The target was the phosphocarrier protein HPr from Chlamydiia.

Target sequence: MSIQSPMERCKAKGIFVVRNERGLHTRPSTEIVKCAAAFKSDVRLTYQKTEVNAKSLLGILMLAATRGSRISVTATGDDAQQAVETLLDLARNKFNINY

Starting nanobody, numbered sequentially along the chain: QVKLEESGGGLVQAGGSLRLSCAASERLSSNYYLAWFRQAPGAEREFVAVISWSNGRTYYADSVKGRFTISRDNAKVTVYLQMNNLKREDTAVYFCAVINDSSTGIGPEEVSYWGQGTQVTVSS

Here is the predicted structure of the unmutated complex.
């Protein structure tokens, strides 16, 4: 009997560039958490070989990502594609934070 | 469970420095953060600084950035807070805290274990 892992069946990935002038400070990072937490998928952010849970505010803050940083997004789960697309759209709008 | 014991508090003049220590009663898992919070008279506990136990990355509240430094000694299971250029508004009871890495916030409600606190008083 083969066992299929949900993580292997539904994966998505993307990349965004941090456009906020003060980087991923508390406000844009909170928006990332709120966005990621709305999805059932496991959502990860990777920057400079450090991978963090996108649902963890402290993890995101500790990335210390500055303006211009390229952040890799990976998601695994049934709604993984939608999670990545939504997060990338949010990042394109600077997480609704104009600073 | 985990017991946290702070030390190093005291009275210091504005502009001075103080170093706080927090010893944990047992080795922590790699999935925890160690933090300092503070509580001024009549206020709620507020976040000061945090360090990741596993990789040493740090994060600071804006009010202390550039003046305070959090660090760790893995061998002693101890966290330090070096406080430089102290101001009167830094007067508070300082608490060592453990936060699970799955926490979605940085408020005191995210804390798993608190120390008993150590008083820091900054005089004019």
């Amino acid at each position: 009997m083969s066992i299929q892992s949900p993580m292997e069946r539904c994966k998505a990935k993307g990349i965004f560039v941090v456009r906020n002038e003060r980087g991923l400070h508390t406000r844009p990072s909170t928006e990332i958490v709120k966005c990621a937490a709305a999805f059932k998928s496991d959502v990860r952010l990777t920057y400079q070989k450090t991978e963090v849970n996108a649902k963890s505010l402290l993890g995101i803050l500790m990335l210390a990502a500055t303006r211009g940083s390229r952040i890799s997004v990976t998601a695994t789960g049934d709604d993984a594609q939608q999670a990545v697309e939504t997060l990338l759209d949010l990042a394109r709008n600077k997480f609704n934070i104009n600073y | 469970q985990v017991k946290l014991e702070e030390s190093g508090g005291g009275l210091v003049q504005a502009g001075g420095s103080l170093r706080l220590s927090c010893a944990a009663s047992e080795r922590l898992s790699s999935n925890y953060y160690l933090a300092w919070f503070r509580q001024a008279p009549g206020a709620e506990r507020e976040f000061v600084a945090v360090i990741s136990w596993s990789n040493g990355r740090t994060y600071y509240a804006d009010s202390v950035k550039g003046r305070f430094t959090i660090s760790r000694d893995n061998a002693k299971v101890t966290v330090y807070l070096q406080m430089n250029n102290l101001k009167r508004e830094d007067t508070a009871v300082y608490f060592c805290a453990v936060i699970n890495d799955s926490s979605t916030g940085i408020g005191p409600e995210e804390v798993s274990y608190w120390g008993q606190g150590t008083q820091v008083t900054v005089s004019s």

All structures and effects described here were predicted by computation, and none was measured in an experiment.

When Y33L was introduced into the starting nanobody, predicted binding to the target was weakened. Y33, in CDR1, had rested against L58 and M62 on a target helix, and the mutant could not be placed with confidence. Leucine kept the hydrophobic character but may have lacked the reach to cover both residues.

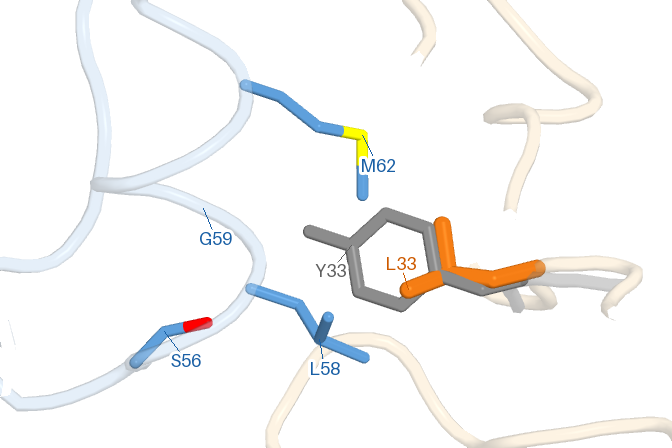
Y33L near target L58 and M62, with the old side chain in gray, the new one in orange and target residues in blue. Dashes in these pictures mark polar contacts in a single prediction; the text follows the consensus of the predictions, so the two can differ.

Predicted binding after T58Y was stronger, and this mutant became the baseline. At this CDR2 position, threonine and tyrosine alike only grazed target M62. The new contacts lay elsewhere: binder Y33 reached target G59, and framework F47 met target L58. The ring may have helped indirectly, by adjusting how the nanobody sat on the helix.

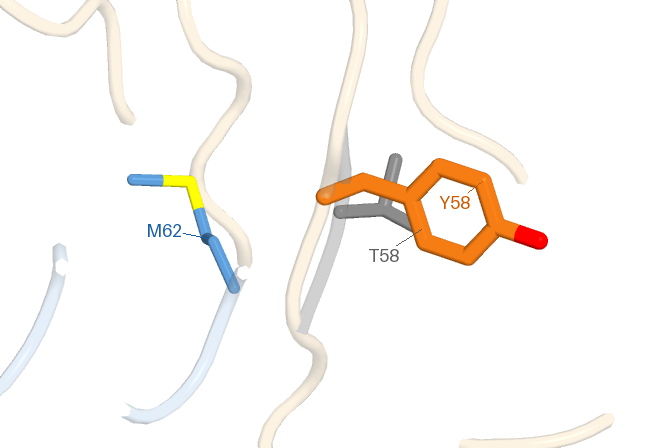
T58Y beside target M62.

Carrying S52L, the binder was predicted to bind less well than the baseline. The small CDR2 serine had lain against target M62, and no reliable pose emerged with leucine. A hydrophobic side chain would normally suit methionine, so the extra bulk may not have fitted among the neighbors it had in this design.

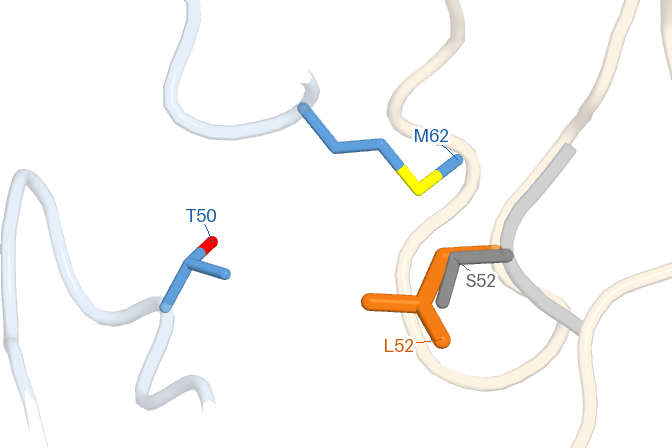
S52L near target T50 and M62.

Together, V50I and I99R made the binder stick far less tightly in the prediction. Binder V50 in CDR2 had contacted target L58 and M62, while I99 in CDR3 had contacted L58. The mutant's placement was uncertain. Burying a charge against leucine could be costly, as could crowding at position 50, but the two effects were not separated.

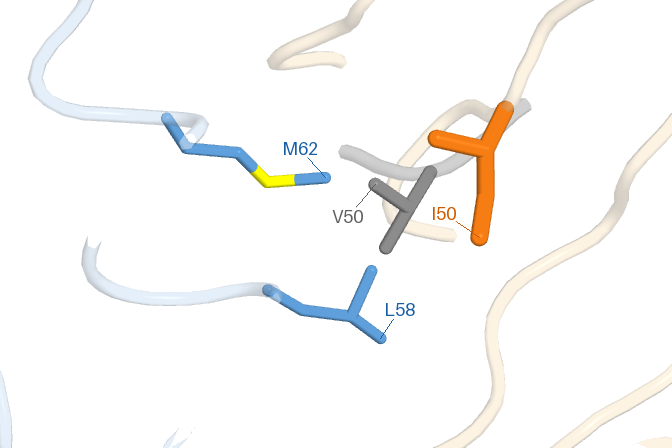
V50I, one of the two mutations, near target L58 and M62.

Between T104D and the baseline, the predicted advantage went to the baseline by a wide margin. T104, in CDR3, had leaned on target V33, and the mutant gave no dependable complex. Aspartate has a charge and no methyl group, which probably made it a poor partner for valine.

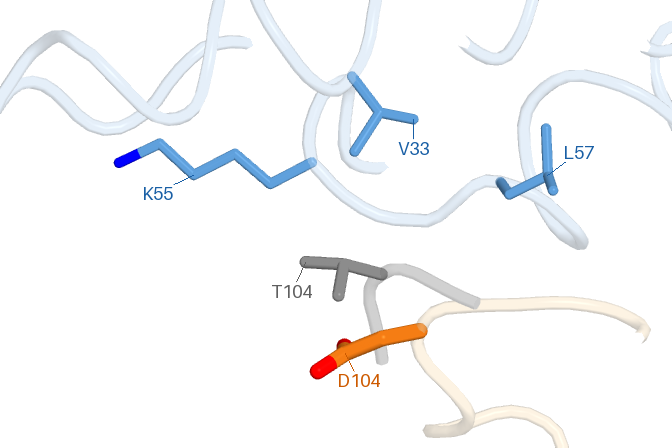
T104D near target V33, K55 and L57.

When Y59I and D101S were introduced together, modelled binding was greatly weakened. Binder Y59, in CDR2, had hydrogen-bonded to target T26 and packed against L61, while the backbone of D101, in CDR3, had bonded to target S56. No convincing pose remained. Isoleucine removed both a ring and a hydroxyl, and serine might have changed the loop's shape, so either could have contributed.

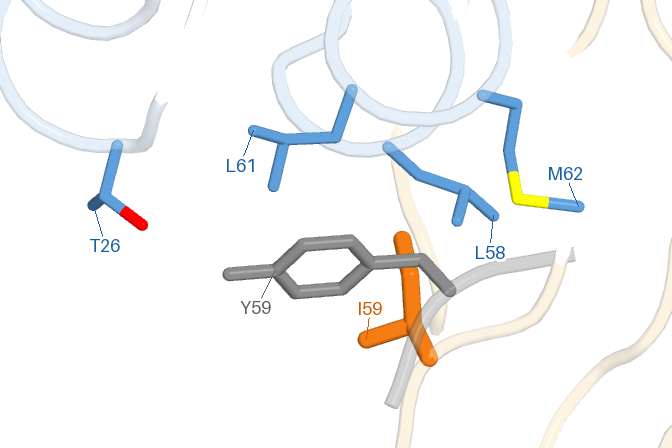
Y59I, one of the two mutations, near target T26, L61 and M62.

Computed binding after Y59H was about the same, and the baseline kept its tyrosine. Histidine preserved the packing against target L61 but lost the hydrogen bond to T26. This suggested that a flat ring against the leucine mattered more than the hydroxyl.

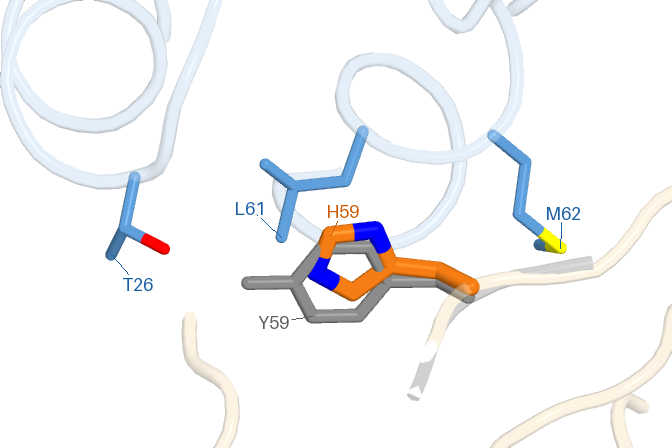
Y59H near target T26, L61 and M62.

With Y58E, the binder was impaired in predicted binding. Binder Y58 had only brushed target M62, so its direct contacts did little to explain the decline or the mutant's uncertain pose. Glutamate may have removed indirect support from the ring, or brought an unwelcome charge near a hydrophobic surface.

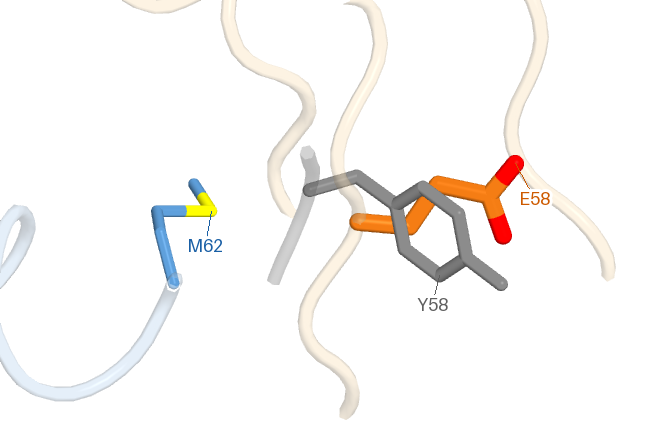
Y58E beside target M62.

Y59G was expected to make the binder hold the target much less tightly. Glycine left no side chain to meet target L61 or T26, and the complex could not be modelled confidently. Since histidine had managed without the T26 bond, lost packing and a more flexible backbone were the likelier causes.

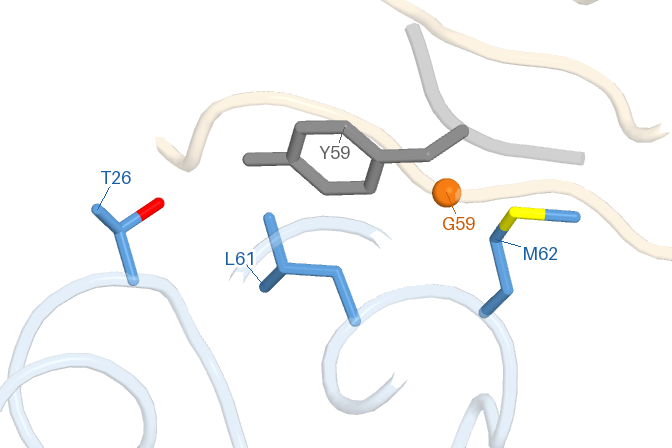
Y59G near target T26, L61 and M62.

Set against the baseline, the I51V and Y59S mutant was at a large predicted disadvantage. Binder I51, in CDR2, had been at the fringe of target M62, whereas Y59 had engaged T26 and L61. The mutant had no trustworthy pose. Losing the ring fitted the glycine result, although a contribution from I51V could not be excluded.

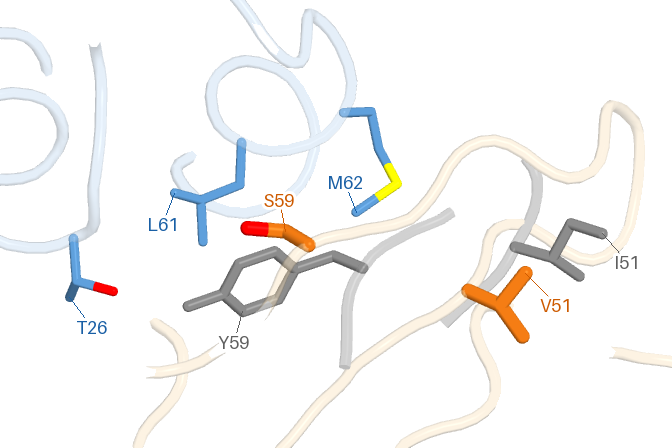
Y59S and I51V near target T26, L61 and M62.

When R57V and Y59L were introduced, predicted binding fell sharply. Binder R57, in CDR2, had packed against target T50 and M62 and hydrogen-bonded to T50 and the backbone of L63. Valine could supply neither that reach nor those bonds, and leucine replaced the ring beside target L61. The pose became unreliable, with the blame impossible to divide.

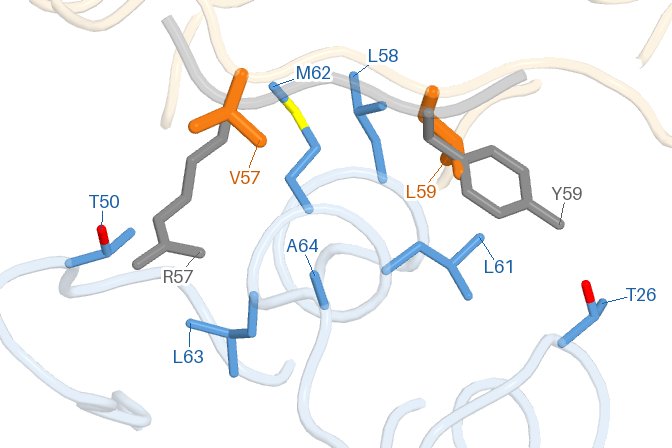
R57V and Y59L near target T26, T50, L61, M62 and L63.

Modelled binding after G105F and I106L was far weaker. In CDR3, G105 had skimmed target L57 and L58, and I106 had packed against both. The mutant found no clear placement. A phenyl group might have crowded a tight approach or disturbed a turn that needed glycine, but neither mutation was tested alone.

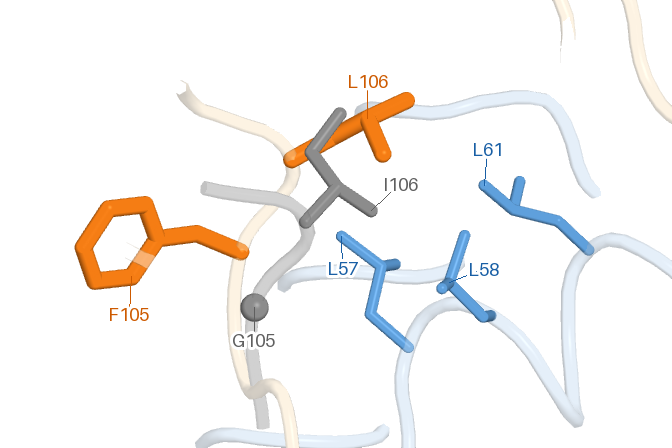
G105F and I106L near target L57, L58 and L61.

Carrying Y33R and I106M, the binder was severely impaired in computed binding. Binder Y33 had covered target L58, G59 and M62, and I106 had met L57 and L58. No credible pose resulted. Arginine on that nonpolar stretch was a plausible cause, though methionine's share remained unknown.

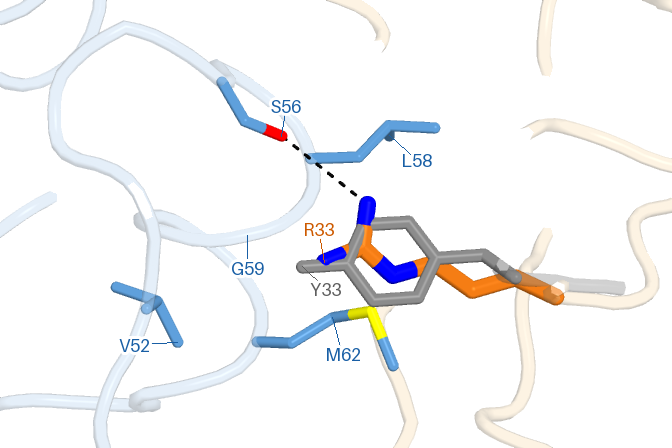
Y33R, one of the two mutations, near target L58, G59 and M62.

I106Y made the binder stick more tightly in the prediction, and it joined T58Y in the baseline. Tyrosine kept isoleucine's contacts with target L57 and L58 and extended to L61. The larger ring apparently let CDR3 cover more of the helix's hydrophobic face.

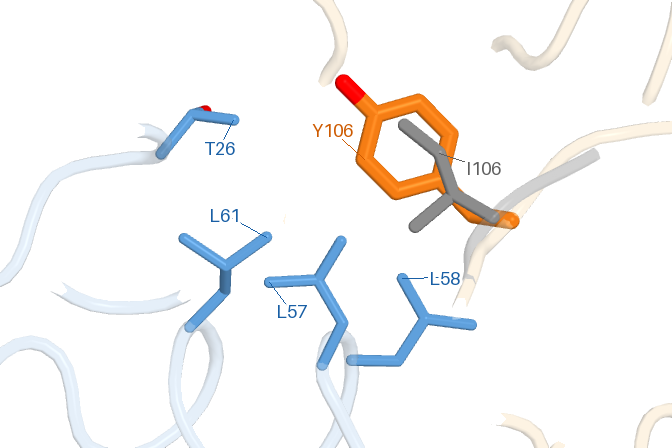
I106Y near target L57, L58 and L61.

Between Y33M and the baseline, the prediction strongly favored the baseline. Methionine still packed against target L58 and M62 but lost tyrosine's contact with G59. The slimmer side chain may have left the space over the helix underfilled, although that small change in contacts hardly accounted for so large a drop.

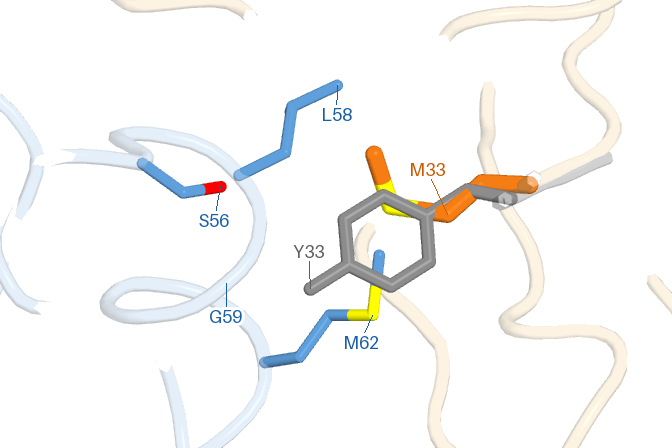
Y33M near target L58, G59 and M62.

When Y33M and S52L were introduced together, predicted binding was greatly improved, and both entered the baseline. M33 now covered target L58, G59 and M62, as tyrosine had, while L52 took over serine's contact with M62. The surrounding interface also rearranged. Framework F37 met target L58, binder N55 bonded to target T50, and R57 exchanged its bond to T50 for one to target Q48. Binder V50 lost contact with target L58, and Y59 lost its bond to target T26.

Each mutation had been unfavorable alone, although S52L had been tested before I106Y was present. One reading was that flexible methionine made room for leucine, while leucine filled space left by the tyrosine ring, allowing a new fit around target M62.

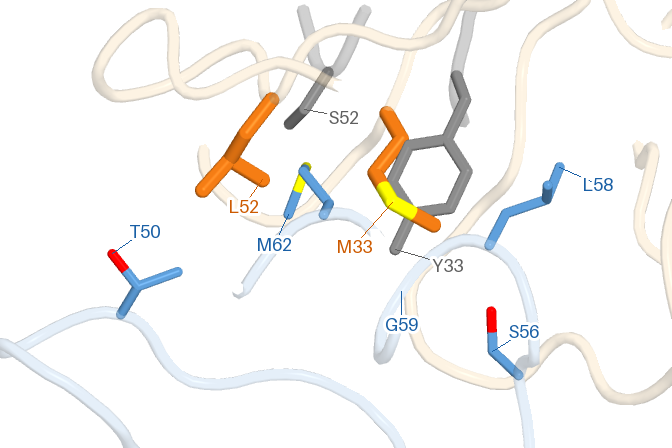
Y33M and S52L near target L58, G59 and M62.

Predicted binding after N55R and D101I was much weaker. Binder N55, in CDR2, had hydrogen-bonded to target T50, and the backbone of D101 had by then been bonding to target R44 and N53. The mutant's pose was unresolved. Arginine may have been too long to replace asparagine, or isoleucine may have distorted CDR3; the pair did not show which.

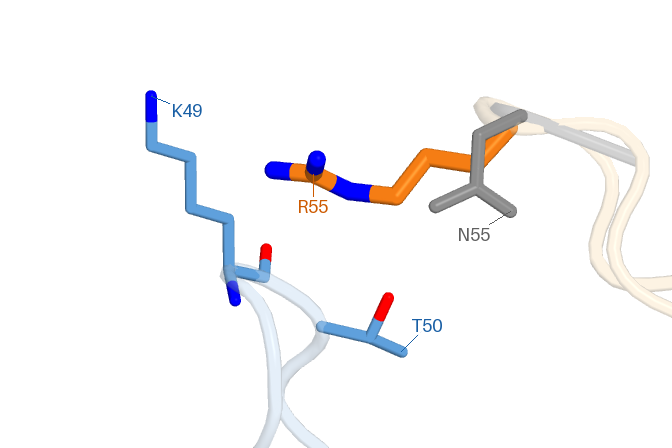
N55R, one of the two mutations, laid onto the earlier design's pose near target K49 and T50.

With Y59T, the binder was heavily impaired in modelled binding, and its placement was doubtful. In this baseline, Y59 packed against target L61 without bonding to T26. The decline therefore pointed again to the ring, which a short, branched threonine probably could not replace.

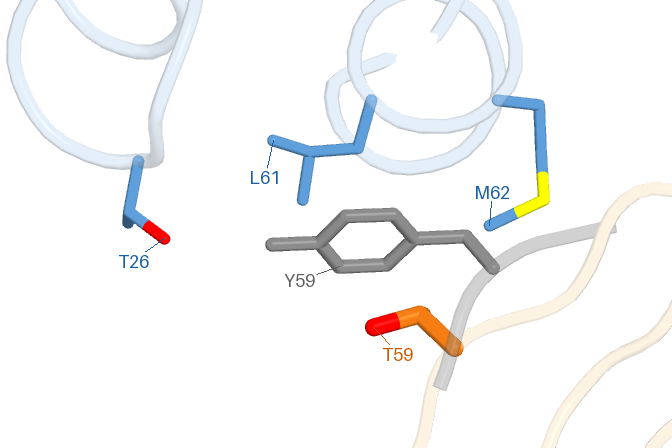
Y59T near target T26, L61 and M62.

M33Q was predicted to loosen the binder's hold considerably. M33 had lain across target L58, G59 and M62, and glutamine yielded no confident complex. The two side chains are similar in length, so the likely problem was a polar amide on a surface offering it few hydrogen-bonding partners.

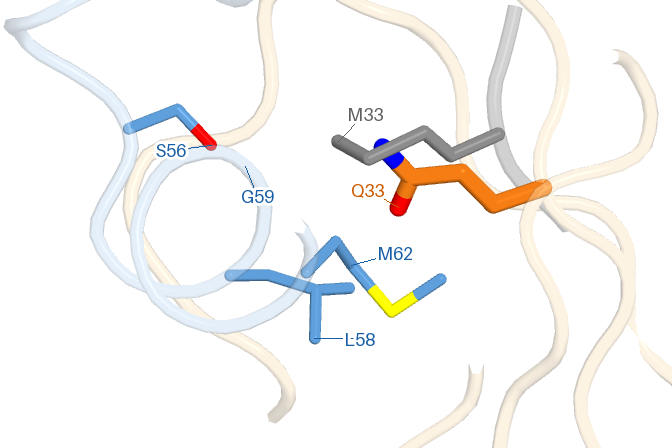
M33Q near target L58, G59 and M62.

The best design overall carried Y33M, S52L, T58Y and I106Y. It had a confidently modelled interface and was predicted to bind far better than the starting nanobody.

Final sequence: QVKLEESGGGLVQAGGSLRLSCAASERLSSNYMLAWFRQAPGAEREFVAVILWSNGRYYYADSVKGRFTISRDNAKVTVYLQMNNLKREDTAVYFCAVINDSSTGYGPEEVSYWGQGTQVTVSS

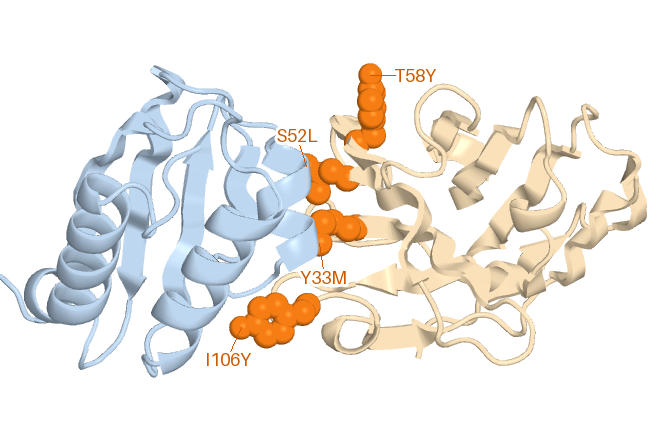
The whole final complex, with the target in pale blue, the binder in pale orange and the side chains that differ from the start as orange spheres.

The predictions favored close, nonpolar coverage of the target helix bearing L57, L58, G59, L61 and M62. At its center, they favored binder M33 and L52 as a pair, with framework F37 and F47 against target L58. Aromatic side chains suited the flanks: tyrosine at binder position 106, finally against target T30, V33 and L57, and a ring at 59 against target L61, where histidine had matched tyrosine in an earlier baseline. Tyrosine was also preferred at binder position 58, despite little direct contact.

Around that core, the favored design placed polar groups. Binder N55 bonded to target T50, and R57 to target Q48 and the backbone of M62 and L63. The CDR3 backbone at D101, S103 and G105 bonded along target R44, N53, K55 and L57, while binder E110 bonded to target S56 and the backbone of L57 and L58. These contacts looked worth preserving, though none was tested in isolation.

The predictions argued against glutamine at binder position 33, acidic residues at 58 or 104, and small side chains at 59. Arginine at 33 or 99 and bulk at 105 were also suspect, but appeared only in double mutants. Above all, they favored choosing positions 33 and 52 together, since either mutation judged alone would have been discarded.